A binder for this site on the Methylosinus plasmid stabilization protein faces a mixed chemical problem: a strand and neighboring helices present hydrophobic side chains among charges of both signs. The binder here is a nanobody, numbered sequentially along its chain, as is the target. Every structure and binding outcome is a prediction from a modeled interface, not a measurement.

Target: MARLVVTKLAEADLAGILAGVASEAGVGTAEKYCARFESFFDRLSVYPESYPTRPSLGSHIRVGVVFPYLVIYRHDAAEDMIGVLRILHGRRDITRDLLRA

Starting nanobody: QVQLVESGGGPVEAGGSLRLSCAASGRISSTSAMAWFRQAPGKEREFLSVLSWGSGKTSIADSVKGRFTMSRDPAKITVYLQMNGLKPEDTAVYYCAASKYDFAGSLDSPSGSYDWGQGTQVTVSS

The two are predicted to dock like this:
């Protein structure tokens, strides 16, 4: 099971998403999304390479999905570590500049 | 929120060893992390080690690598800091912390801070 680390940017992304969902659709819906992300992270820790690489975003960058959100991460196989870099809405243009932290 | 109680601090002679304990009450999930920090008088809190709860994997700060190790007892929801080869500069209040995610020892988080224990004093005499 890989170590999963969350960057400051990814944590801010997730907090903003959950706050926005709570405001627009209520706390219960935000809790459902929170549970979805936790389940996704648990599965990702067991299967770090379950999503394909996206070379246009950078070496070793992979993109997972918690619909409608994309989870941008990397897997360091040597350290058995996952770094969650960003969590963004799927309608956003995703560029390498968005991954700079 | 998670309540944390540190124990095991006290006076120790240089070259000695101590084992700190931190018991958590409340829910610790697989994404959670528990960490050790210390704060010497007049200094900022310093990251020492972090344990990722789901994986059980640890990372140790370079400043104490080789002397300090972190471990856990999952049945007691408790983490430990084994401190060997203690030096007078290790004198500090040692804090246990818990967070919803592993931030690799960063104190800064947009969603807030760690849950902190009250700390346990370690005093290393020469």
């Amino acid at each position: 099971m890989a170590r999963l680390v969350v960057t400051k940017l990814a944590e801010a992304d997730l907090a903003g998403i959950l706050a926005g969902v709570a405001s627009e659709a209520g706390v219960g819906t935000a809790e459902k999304y929170c549970a979805r992300f936790e389940s996704f992270f648990d599965r990702l820790s067991v299967y770090p390479e379950s999503y394909p690489t996206r070379p246009s975003l950078g070496s070793h960058i992979r993109v997972g999905v918690v619909f409608p959100y994309l989870v941008i991460y990397r897997h360091d196989a040597a350290e058995d570590m996952i770094g969650v870099l960003r969590i963004l809405h799927g309608r956003r243009d995703i560029t390498r500049d968005l991954l700079r932290a | 929120q998670v309540q944390l109680v540190e124990s095991g601090g006290g006076p120790v002679e240089a070259g000695g060893s101590l084992r700190l304990s931190c018991a958590a009450s409340g829910r610790i999930s697989s994404t959670s992390a528990m960490a050790w920090f210390r704060q010497a008088p007049g200094k900022e809190r310093e990251f020492l080690s972090v344990l990722s709860w789901g994986s059980g994997k640890t990372s140790i700060a370079d400043s104490v690598k080789g002397r300090f190790t972190m471990s856990r007892d999952p049945a007691k929801i408790t983490v430990y800091l084994q401190m060997n080869g203690l030096k007078p500069e290790d004198t500090a209040v040692y804090y246990c912390a818990a967070s919803k995610y592993d931030f690799a020892g960063s104190l800064d988080s947009p969603s807030g801070s760690y849950d902190w224990g009250q700390g346990t004093q370690v005093t290393v005499s020469s």

Each candidate is compared with the parent, the best design so far. Substitutions are always in the binder.

Is the binder predicted to be worse than the parent after S to I at position 55 and S to F at position 111?

Result: Yes, far worse, with no reliable pose. In the parent, S55 in CDR2 grazes target M1, A2 and R3, while S111 in CDR3 hydrogen bonds to target E11. Phenylalanine cannot make that bond, but either substitution could be responsible.

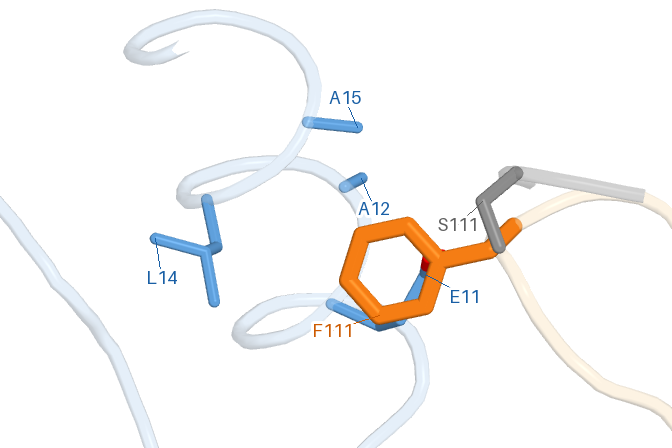
S to F at position 111, overlaid on the parent's pose near target E11, A12, L14 and A15, with the old side chain gray, the new one orange and target residues blue. Each close-up shows one of several predicted models, with close polar atoms joined by dashes; the discussion ignores those that don't recur across predictions.

Is predicted binding worse or better with A to V at position 104 and P to L at position 110?

Result: Far worse. In the parent's CDR3, A104 lightly touches target R3 and V5, and P110 rests against target A12. Both replacements are larger and may crowd the interface, though the candidate has no dependable pose to show this.

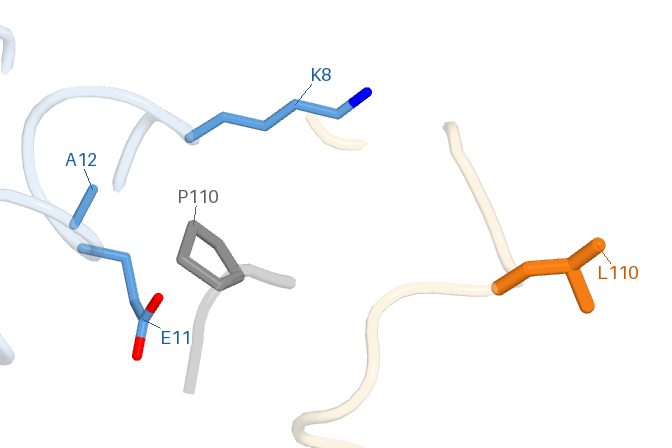
P to L at position 110, overlaid on the parent's pose near target K8, E11 and A12.

Is modeled binding preserved, improved or reduced following S to G at position 55 and F to L at position 103?

Result: Greatly reduced, and the docking is uncertain. Glycine removes a side chain that only skims the target's first residues, while leucine replaces the CDR3 ring lying against target E11. Losing the ring may matter, but the effects cannot be separated.

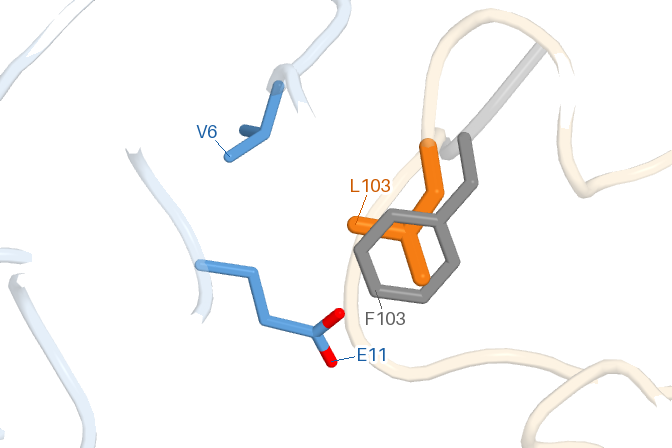
F to L at position 103, with target V6 and E11.

Is S to N at position 30 bad news for predicted binding?

Result: Yes, very bad news. S30 in CDR1 hydrogen bonds to target D42, and the candidate finds no convincing pose. Asparagine can also donate hydrogen bonds, so the short reach and geometry of serine's hydroxyl may be what suits this spot.

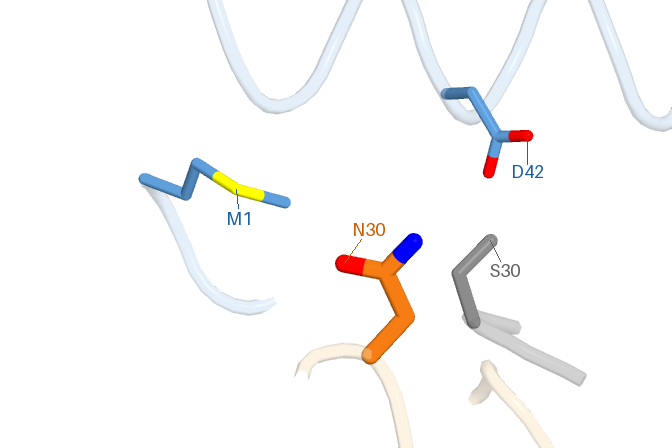
S to N at position 30, with target M1 and D42.

Does D to V at position 102 make a better binder in the model?

Result: No, a far worse one, with no trustworthy pose. D102 in CDR3 forms a salt bridge with target R3, lies against V5 and makes a backbone hydrogen bond with V6. Valine could keep the backbone bond in principle, so the lost charge is the likelier cause.

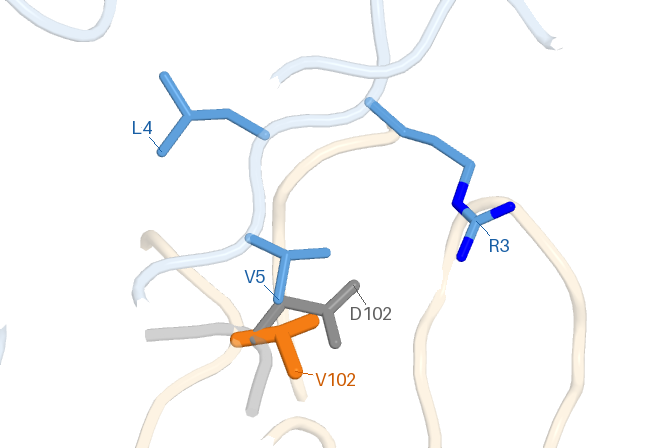
D to V at position 102, with target R3, L4 and V5.

Is the binder expected to be worse than the parent after F to W at position 103?

Result: Yes, far worse. F103 sits against target E11, whereas the tryptophan candidate cannot be placed with confidence. An aromatic ring alone is evidently not enough, and the broad indole may not fit.

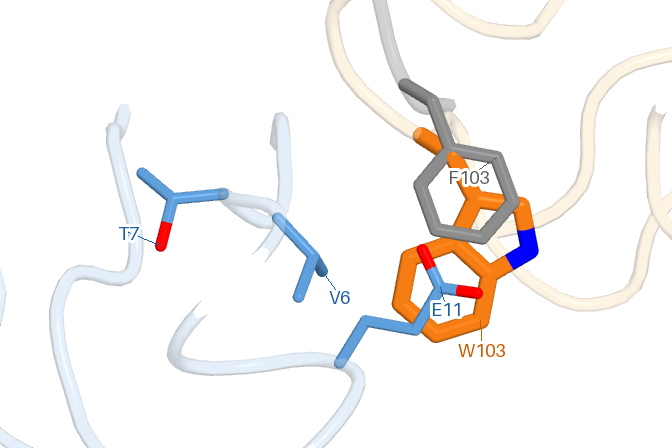
F to W at position 103, with target V6, T7 and E11.

Is computed binding worse or better with T to R at position 31?

Result: Far worse, with no settled pose. T31 in CDR1 nestles against target F41. A long, charged arginine is plausibly a poor replacement for a compact side chain in this close contact.

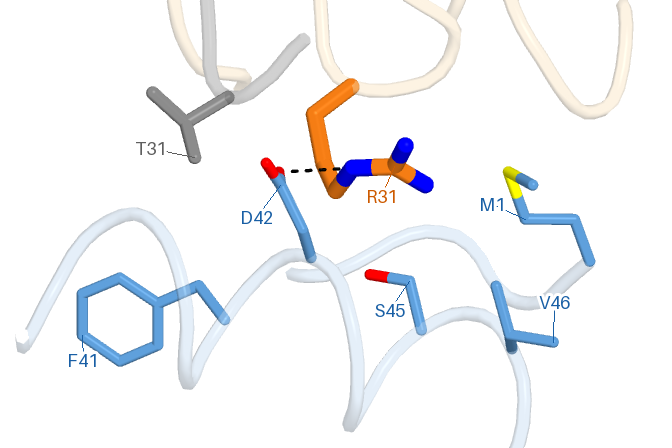
T to R at position 31, with target M1, F41, D42, S45 and V46.

Is predicted binding preserved, improved or reduced following D to R at position 108?

Result: Reduced. D108 in CDR3 forms a salt bridge with target K8. Arginine would put two positive charges together, so repulsion is a reasonable inference, although the candidate's placement is uncertain.

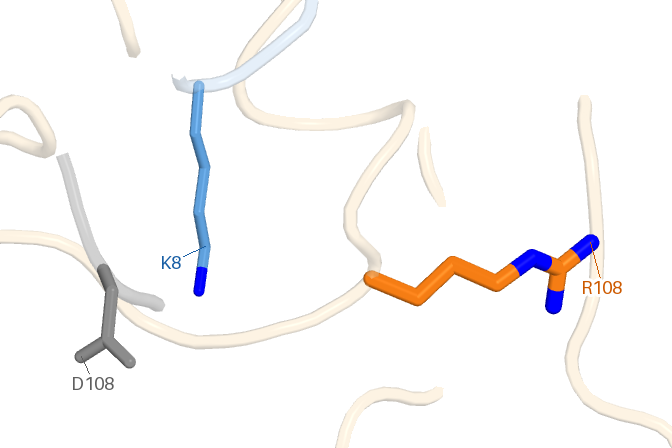
D to R at position 108, overlaid on the parent's pose near target K8.

Are Y to R at position 101 and F to I at position 103 bad news for modeled binding?

Result: No, neither good nor bad, and the parent stays. Y101 in CDR3 lies against target V6, L14 and F41. Arginine keeps the first two contacts, loses F41 and gains a salt bridge with E11. I103 touches target K8 as well as E11.

Elsewhere, binder S55 settles against target R3, A104 gains a backbone hydrogen bond with target V6, and K57 shifts its hydrogen bond from the backbone of target M1 to that of E79. Binder D108 loses its bridge to K8, and S109 its bond to E11. The gains and losses appear to cancel.

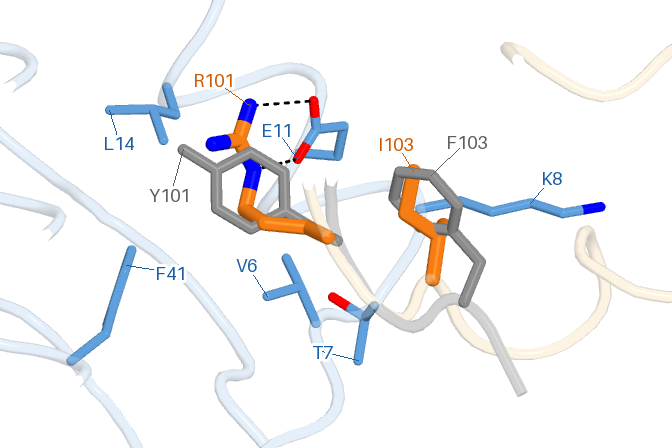
Y to R at position 101 and F to I at position 103, with target V6, T7, K8, E11, L14 and F41.

Do S to D at position 30 and D to Y at position 108 make a better predicted binder?

Result: No, a far worse one, lacking a credible pose. Aspartate puts a negative charge where S30 hydrogen bonds to the acidic target D42, and tyrosine removes the charge paired with target K8. Either could account for the drop.

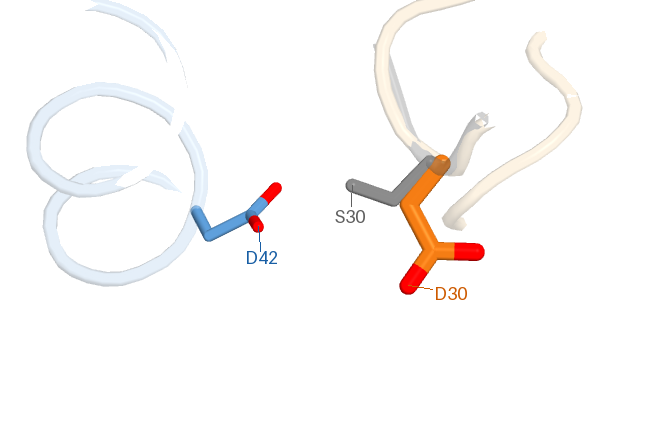
S to D at position 30, overlaid on the parent's pose near target D42.

Is the binder predicted to be worse than the parent after A to T at position 33 and A to G at position 104?

Result: Yes, worse, and its pose is unresolved. A33 in CDR1 has no consistent contact with the target, and A104 only brushes target R3 and V5. These contacts do not explain the loss.

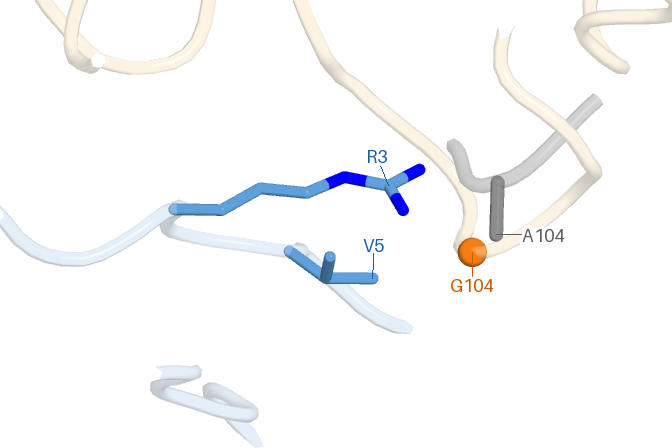
A to G at position 104, with target R3 and V5.

Is expected binding worse or better with S to Q at position 52?

Result: Worse. S52 in CDR2 sits just within reach of target R3 and L4. The longer glutamine may lack room beside this strand, but no reliable pose is available to check.

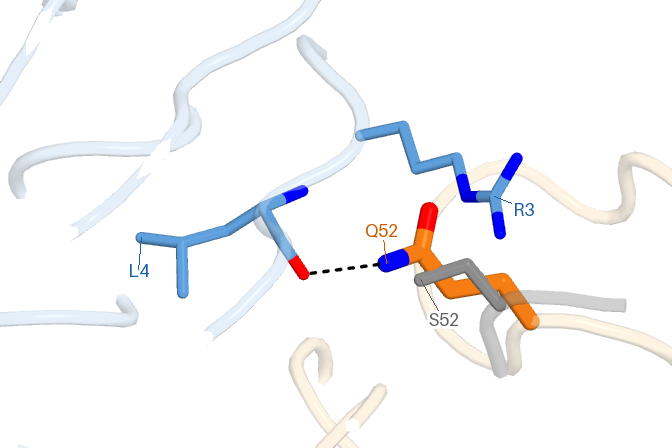
S to Q at position 52, with target R3 and L4.

Is computed binding preserved, improved or reduced following F to Y at position 103 and S to G at position 109?

Result: Improved, and this candidate becomes the parent. Y103 keeps the ring against target E11, adds a hydrogen bond to it and also contacts V6. G109 in CDR3 gives up serine's hydrogen bond to E11 and now only grazes it. Tyrosine may take over that polar role while packing more fully, though neither substitution is tested alone.

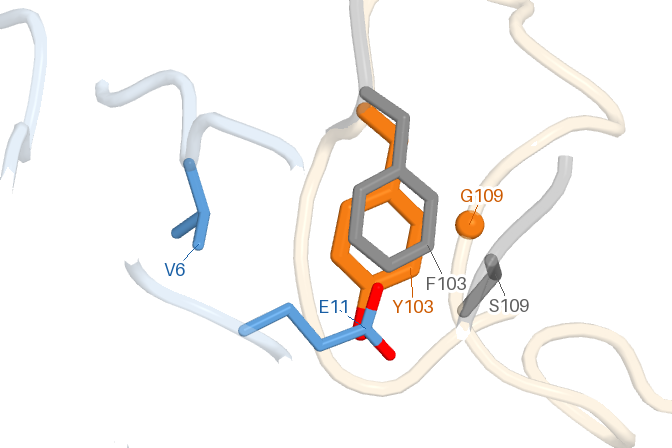
F to Y at position 103 and S to G at position 109, with target V6 and E11.

Are S to A at position 52 and Y to N at position 103 bad news for predicted binding?

Result: Yes, very bad news, with no dependable docking. In the new parent, S52 rests against target R3, and alanine removes its hydroxyl. Asparagine is polar but lacks the reach and surface with which Y103 meets target V6 and E11. Both losses may contribute.

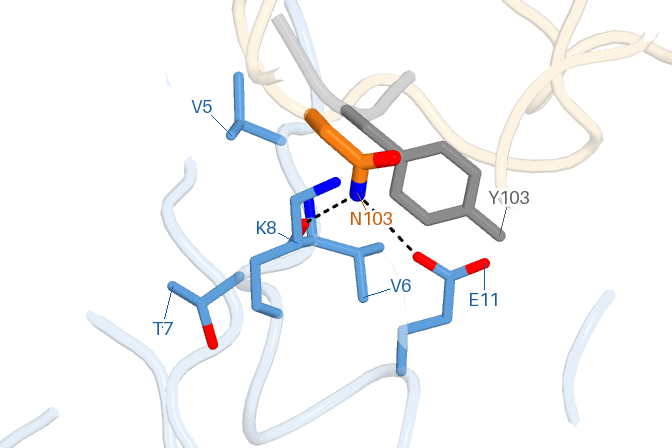
Y to N at position 103, with target V5, V6, T7, K8 and E11.

Does A to W at position 104 make a better binder in the model?

Result: No, a worse one. Where alanine skims target R3 and V5, tryptophan presses against V5 and G83 and gains a backbone hydrogen bond with V6. However, binder P110 loses the contact it has with target E11 in this parent. Accommodating the large ring may cost more elsewhere in the loop than it returns.

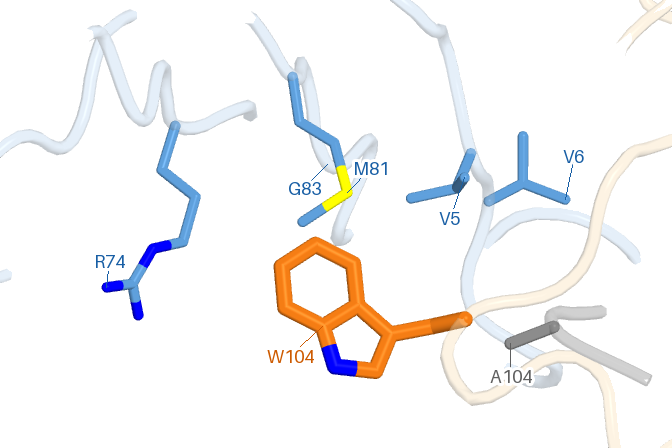
A to W at position 104, with the parent overlaid on the new pose near target V5, V6, R74, M81 and G83.

Is the binder expected to be worse than the parent after P to A at position 110?

Result: No, it is predicted to bind better and becomes the parent. P110 lies against target E11, which alanine hardly touches, so contacts do not explain the gain. Removing proline's constraint on the backbone may let CDR3 settle more comfortably.

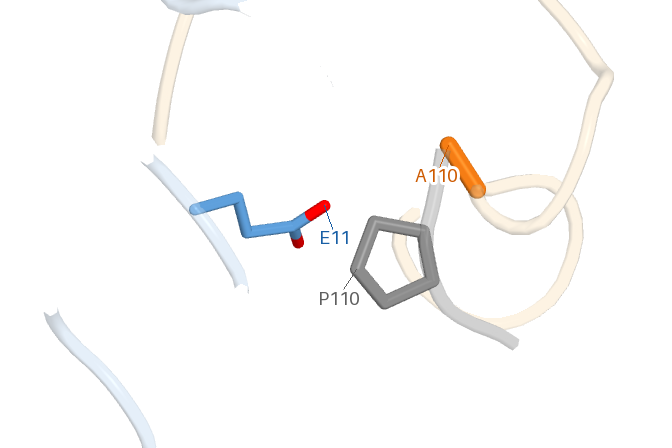
P to A at position 110, with the parent overlaid on the new pose near target E11.

Is modeled binding worse or better with S to D at position 59?

Result: Better, and the substitution is kept. S59 in CDR2 makes only glancing contact with target R3, whereas D59 forms a salt bridge with it. The gain probably comes from giving this arginine a second acidic partner alongside binder D102.

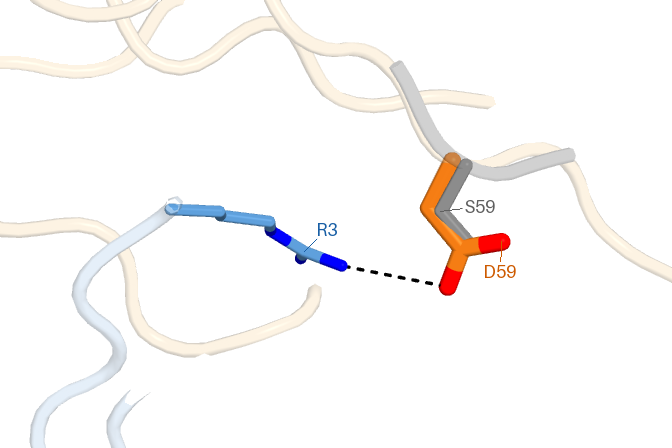
S to D at position 59, with target R3.

This candidate is the best overall. It carries D59, Y103, G109 and A110, has a confidently modeled interface and is predicted to bind far better than the starting nanobody.

Final nanobody: QVQLVESGGGPVEAGGSLRLSCAASGRISSTSAMAWFRQAPGKEREFLSVLSWGSGKTDIADSVKGRFTMSRDPAKITVYLQMNGLKPEDTAVYYCAASKYDYAGSLDGASGSYDWGQGTQVTVSS

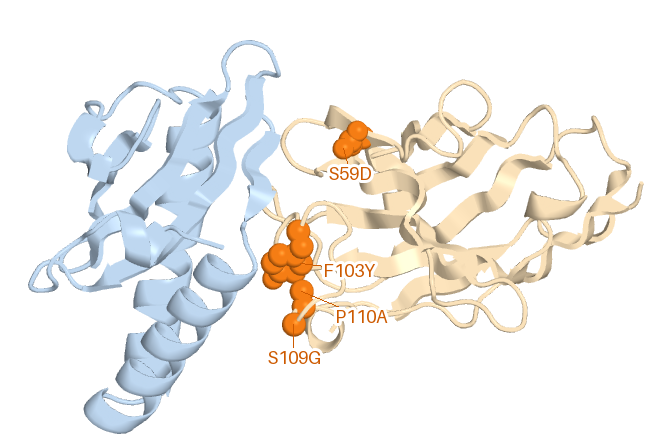
The whole final complex, with the target pale blue, the binder pale orange and side chains that differ from the start shown as orange spheres.

The predictions favor matched charges around a closely fitted CDR3. Acidic binder residues at positions 59 and 102 pair with target R3, while binder K57 and K100 pair with target D80 and E38. Binder Y101 covers target V6, L14 and F41, and the backbone of D102 bonds to V6. Tyrosine is the favored residue at position 103, packing against target V6 and E11, although in the final model the hydrogen bond to E11 comes from binder S113.

Around this core, the predictions favor serine at position 30 facing target D42, a compact threonine at 31, which ends up against E38, and small residues at 52, 104, 109 and 110. Aspartate remains preferred at 108, though its final contact with target K8 is packing rather than a salt bridge. The things to avoid are removing the acid at 102, placing a positive charge opposite K8, and adding bulk at 30, 31, 52 or 104, or as much as tryptophan brings at 103.